Q: What is the starting design, and how does it sit on its target?
Target, a HEPN domain-containing protein from Bacteroidota, possibly just one domain: MERTKADYIEYRIGRSEEAFRDAKLLAGNGSWNSCVNRLYYACFYVVSGLLLDIDIQPKTHKGIKINFLMHFVKTEKIDKSLGKFYTNLHDWRGEGDYADYVDFNKTMVFPLIAETEIFINTIKNLISEK
Starting minibinder: GFSLDEMYEIAVELFELAKDAKNKKKRRAYAYLFVVEIRNLAAYIEKNLSGSDDDSDNSDDDKEYYRQMRKDAQKLLKDFTKLFKDELKEVLQ

A: The binder's second helix lies across the target's Phe85, Asn88, Trp92, Met108, Pro111 and Leu112, and its Arg39 forms a salt bridge with target Glu115. Its first helix covers the target's Thr107, Met108 and Phe110. All structures and outcomes here are computed, not measured.

Q: Binder Leu33 rests against the target's Met108, Pro111 and Leu112. What does Leu33 to Ile do?

A: It is predicted to strengthen binding greatly, and this mutant becomes the working design. Ile keeps all three contacts and adds target Trp92. Branching nearer the backbone probably suits this hydrophobic patch.

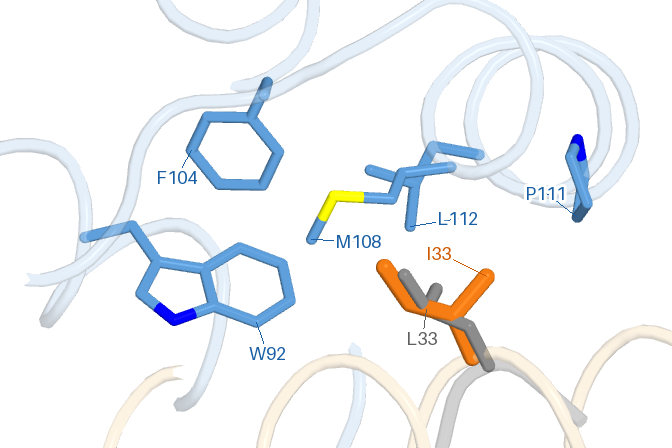
Leu33 to Ile, with the old side chain gray, the new one orange, and target residues including Trp92, Met108, Pro111 and Leu112 blue. In every panel, a dashed line is a polar contact in that particular model; the description keeps to bonds found in a majority of the models.

Q: Binder Phe2 touches target Phe110, and binder Glu37 touches target Pro111. What about Phe2 to Leu with Glu37 to Gln?

A: The predicted effect is neutral, so neither is kept. Gln still meets Pro111. Leu loses Phe110, but binder Ile10 picks it up, perhaps compensating.

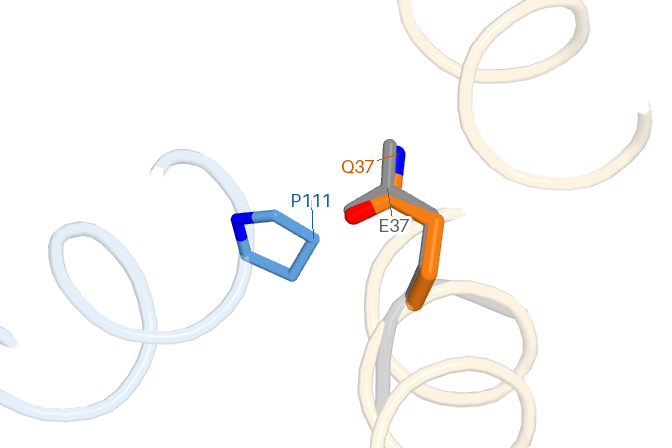
Glu37 to Gln beside target Pro111.

Q: And Val91 to Ile, where the binder's fourth helix just grazes target Lys84?

A: This is expected to help and is carried forward. Ile also only grazes Lys84, and binder Val36 loses target Pro111, so the contacts do not explain the gain.

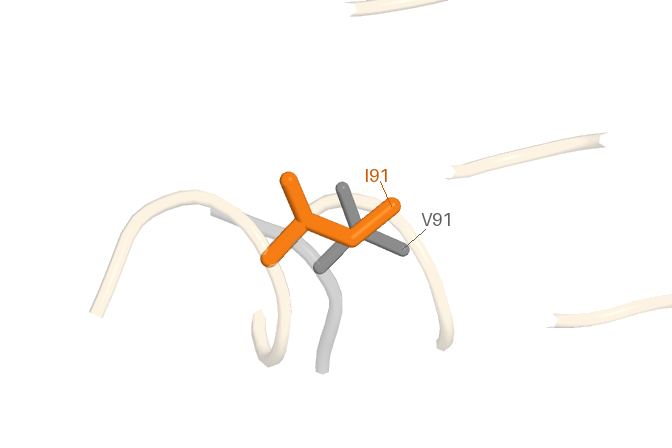
Val91 to Ile, with no target residue near enough to draw.

Q: Binder Glu13 hydrogen-bonds to target Thr107, and binder Ile33 occupies the hydrophobic patch. How does Glu13 to Ser with Ile33 to Tyr fare?

A: The pair is predicted to be severely damaging and is dropped. No reliable bound arrangement emerges. Ser may be too short for the hydrogen bond, or Tyr too bulky for the patch, but their effects cannot be separated.

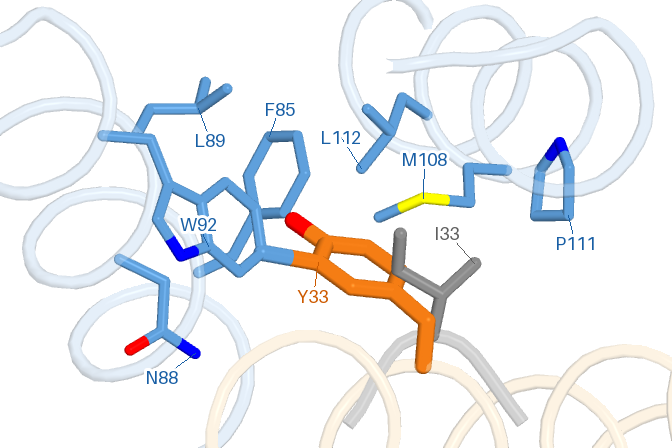
Ile33 to Tyr among target residues including Trp92, Met108, Pro111 and Leu112.

Q: Binder Ala29 touches the target's Trp92 and Val102, while binder Asn40 hydrogen-bonds to target Glu115. What follows from Ala29 to Leu with Asn40 to Val?

A: The predicted effect is positive, and both join the working design. Leu additionally reaches target Met108, while Val trades the hydrogen bond for contact with the target's Ala114 and Glu115. Nearby, binder Tyr32 loses target Phe85 and binder Ile33 loses Trp92. Added nonpolar contact may outweigh these losses, though neither replacement can be credited alone.

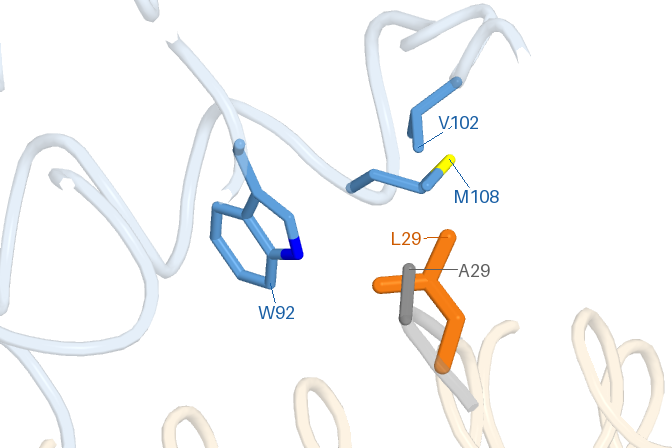
Ala29 to Leu beside the target's Trp92, Val102 and Met108.

Q: What about Glu13 to Met, at the hydrogen bond to target Thr107, with Tyr44 to Arg, where the binder brushes target Glu117?

A: Together they are expected to hurt, and neither stays. Met touches Thr107 without the hydrogen bond, and Arg finds no lasting partner. Either could be responsible.

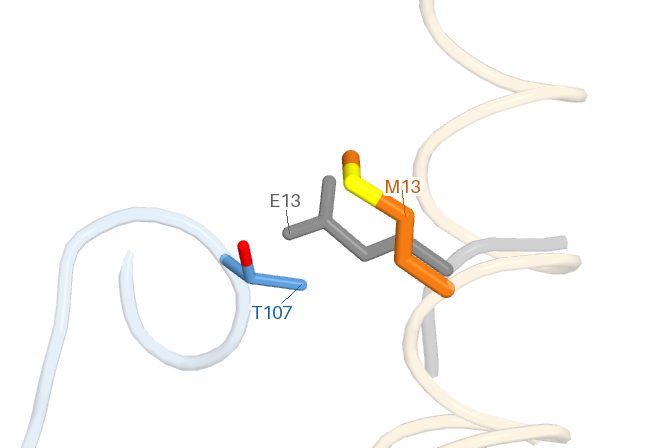
Glu13 to Met beside target Thr107.

Q: Binder Glu37 lies against target Pro111. What happens with Glu37 to Lys?

A: It is predicted to weaken binding sharply and is discarded. The complex can no longer be modelled with confidence. A long, positively charged side chain may suit this spot poorly, though no contact shows why.

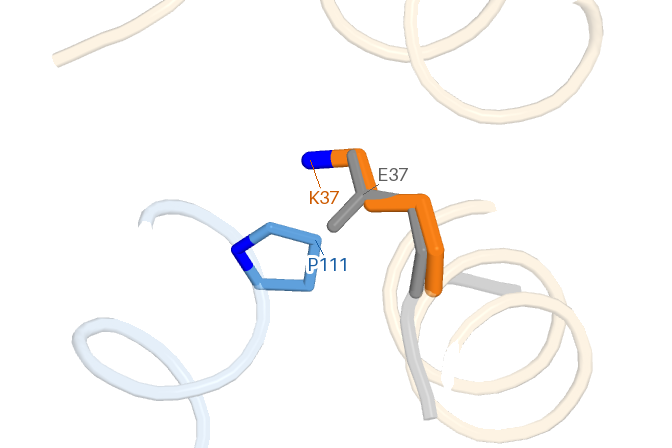
Glu37 to Lys beside target Pro111.

Q: Binder Leu14 contacts the target's Thr107 and Met108. How does Leu14 to Ile compare?

A: The predicted effect is negative, so Leu stays. Ile keeps Thr107 but loses Met108. The branching that seems to suit binder position 33 probably costs reach here.

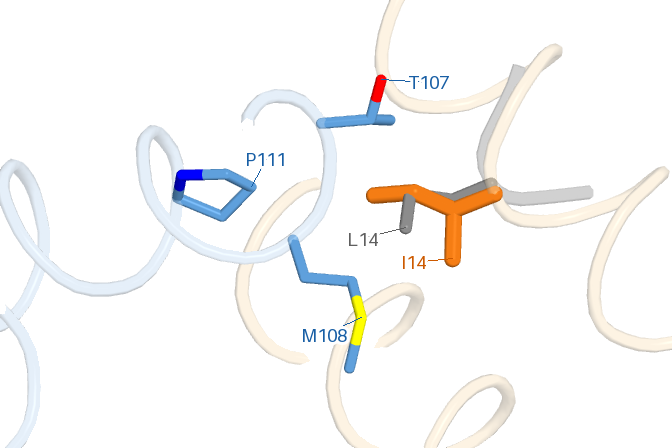
Leu14 to Ile near the target's Thr107, Met108 and Pro111.

Q: And Glu13 to Tyr by itself, at the binder's hydrogen bond to target Thr107?

A: That is expected to hurt, and Glu remains. Like Met, Tyr touches Thr107 without bonding to it. With no second replacement involved, this suggests more directly that the hydrogen bond matters.

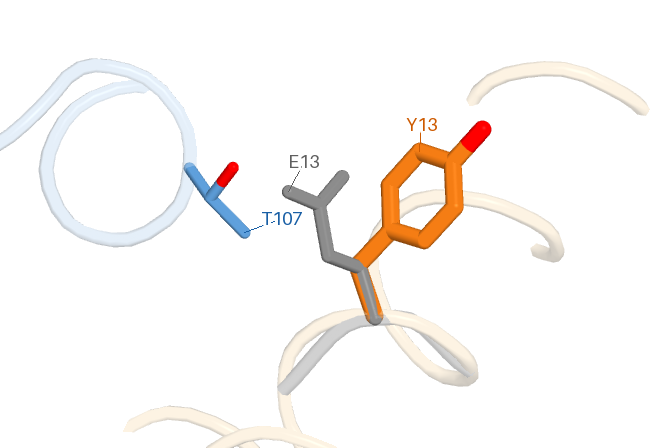
Glu13 to Tyr beside target Thr107.

Q: What does Glu37 to Leu do at the binder's contact with target Pro111?

A: It is predicted to be damaging and is left out. Leu keeps Pro111 and adds target Phe110, but binder Val40 loses target Glu115. The extra hydrophobic contact may come at the price of disturbing a neighbor.

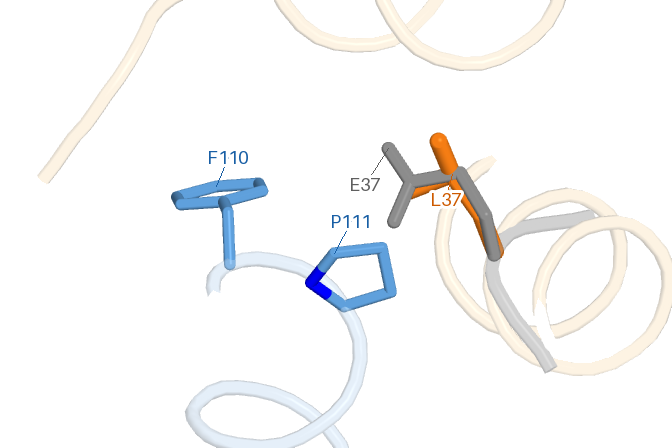
Glu37 to Leu beside the target's Phe110 and Pro111.

Q: Binder Tyr32 lies against the target's Lys84, Asn88 and Trp92, hydrogen-bonding to Asn88. What about Tyr32 to Ser?

A: This is predicted to weaken binding, so Tyr stays. Ser only skims Asn88 and Trp92. New hydrogen bonds appear elsewhere, but apparently cannot make up for the ring's broad surface.

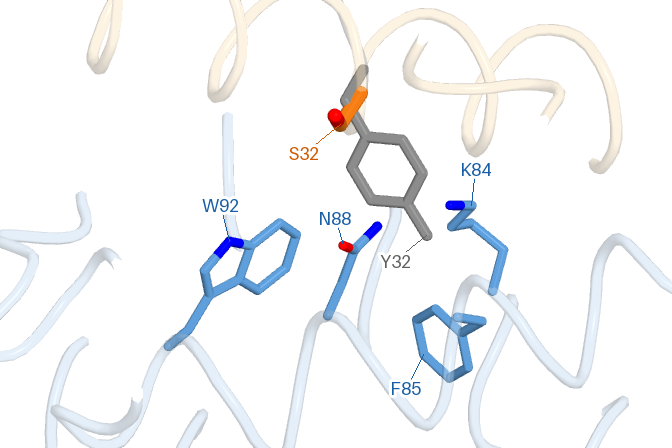
Tyr32 to Ser near the target's Lys84, Phe85, Asn88 and Trp92.

Q: Binder Ala43, on the second helix, has no consistent target contact. What comes of Ala43 to His?

A: It is predicted to be advantageous and enters the working design. His reaches target Ile118, probably extending the interface across a gap that Ala is too short to span.

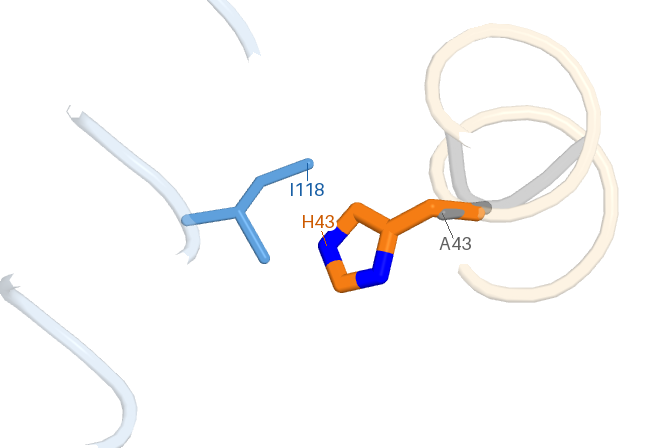
Ala43 to His beside target Ile118.

Q: How does Tyr32 to Gln fare, where the binder's ring covers the target's Lys84, Asn88 and Trp92?

A: The predicted effect is negative, and Tyr is retained. Though longer than Ser, Gln also makes only glancing contact with Asn88 and Trp92. Polarity alone seems a poor substitute for the ring.

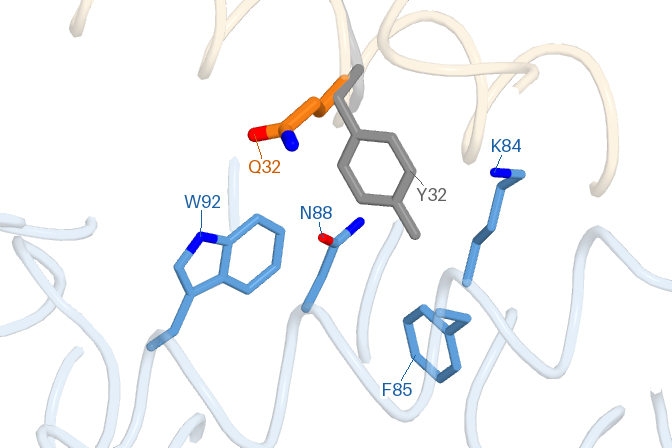
Tyr32 to Gln near the target's Lys84, Phe85, Asn88 and Trp92.

Q: What about Glu37 to Gln alone, next to target Pro111?

A: It is predicted to be tolerated, with no clear gain, and is not adopted. Gln preserves the Pro111 contact. Taken with Lys and Leu, this suggests that Glu's shape and polarity matter more than its negative charge.

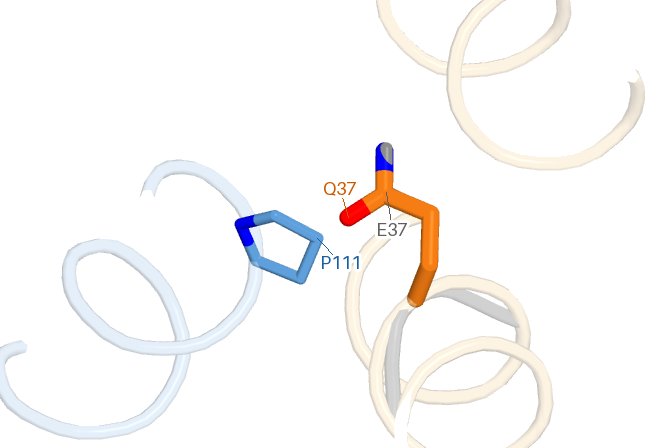
Glu37 to Gln beside target Pro111.

Q: Suppose Glu37 to Gln, at that same contact, comes with Arg67 to Lys, on the binder's third helix and clear of the target?

A: The pair is expected to make little difference, and the working design stands. Gln again meets target Pro111, while Lys stays outside the interface.

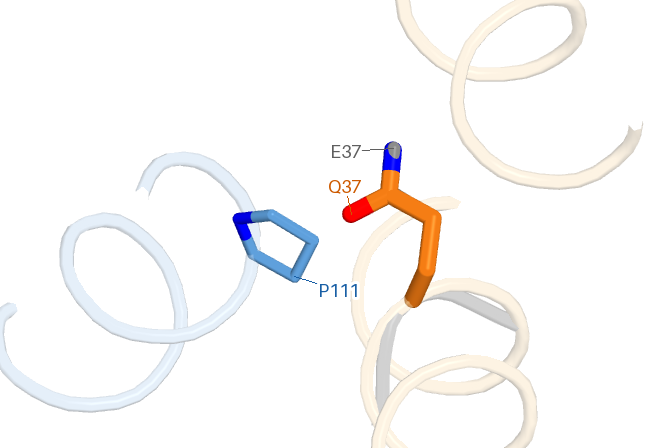
Glu37 to Gln, shown with target Pro111.

Q: Binder Ile45 is on the second helix but makes no lasting target contact. What does Ile45 to Val do?

A: Predicted binding stays about the same, and Ile is kept. Val makes no lasting contact either, so losing one carbon probably leaves the interface undisturbed.

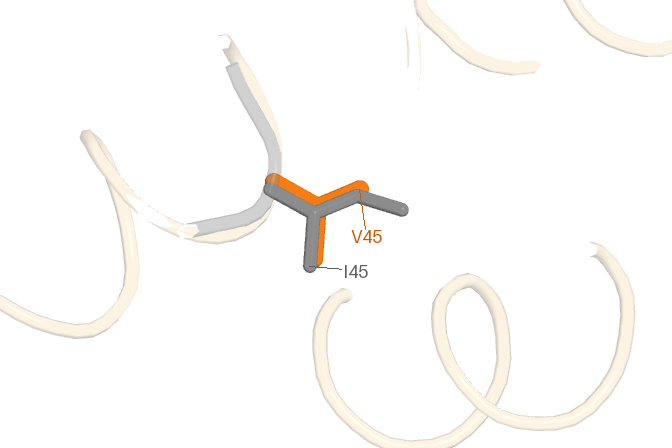
Ile45 to Val, with no target residue close enough to show.

Q: And Met7 to Lys, at a position on the binder's first helix with no regular target partner?

A: The predicted effect is neutral, so Met remains. Lys brushes target Ala114 and binder Tyr44 meets target Ile118, but these contacts seem too marginal to matter.

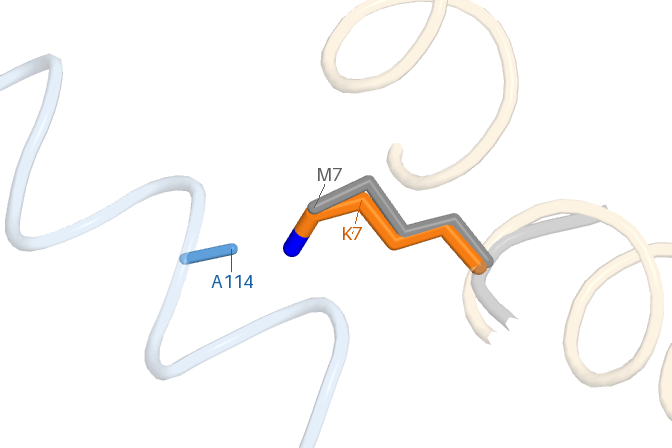
Met7 to Lys near target Ala114.

Q: What about Arg67 to Lys alone, where the binder does not engage the target?

A: It is predicted to be tolerated without benefit and is not kept. Lys preserves the positive charge and likewise stays out of contact, which probably explains the lack of change.

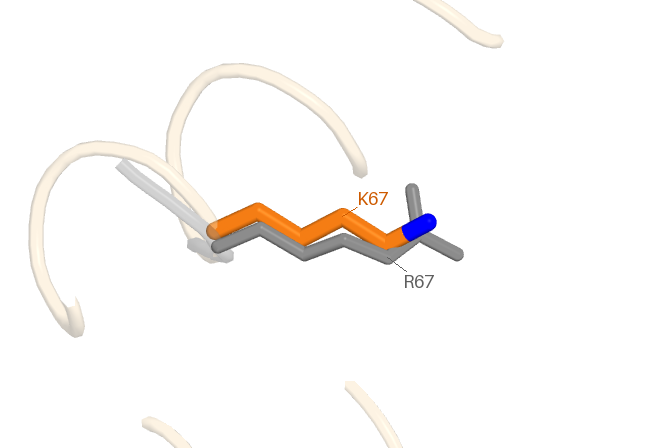
Arg67 to Lys, with no target residue within drawing range.

Q: Which design comes out best overall?

A: The one carrying Leu33 to Ile, Val91 to Ile, Ala29 to Leu, Asn40 to Val and Ala43 to His. It is predicted to bind far better than the start, with a confidently modelled interface.
Final sequence: GFSLDEMYEIAVELFELAKDAKNKKKRRLYAYIFVVEIRVLAHYIEKNLSGSDDDSDNSDDDKEYYRQMRKDAQKLLKDFTKLFKDELKEILQ

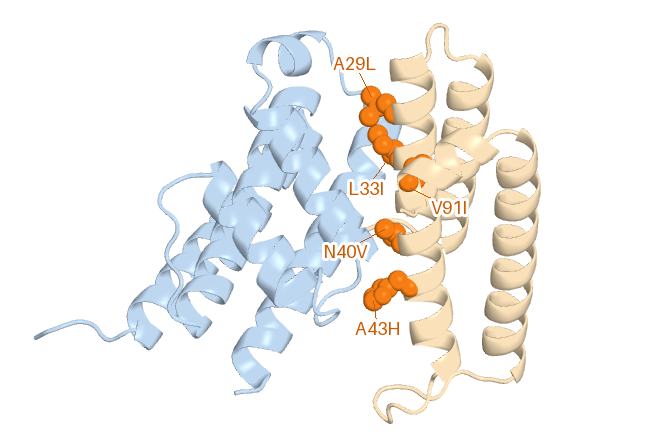
The final complex, with the target pale blue, the binder pale orange, and side chains that differ from the start as orange spheres.

Q: What does this target want from a binder?

A: The predictions favor a nonpolar core against the target's Trp92, Met108 and Pro111, supplied by binder Ile33, Leu14 and Leu29. Beside it, they favor the ring of binder Tyr32 over the target's Lys84, Asn88 and Trp92. Binder Val40 and His43 extend the interface to the target's Ala114, Glu115 and Ile118, although Val40 and Leu29 are supported only as a pair. Ile is also preferred at binder position 91, for unclear reasons.

Polar side chains are favored at two binder positions: Glu13, hydrogen-bonding to target Thr107, and Glu or Gln at 37, against target Pro111. On the binder, the predictions argue against Lys or Leu at 37, Ser or Gln at 32, Ile at 14 and giving up the hydrogen bond at 13, and less certainly against a bulky ring at 33.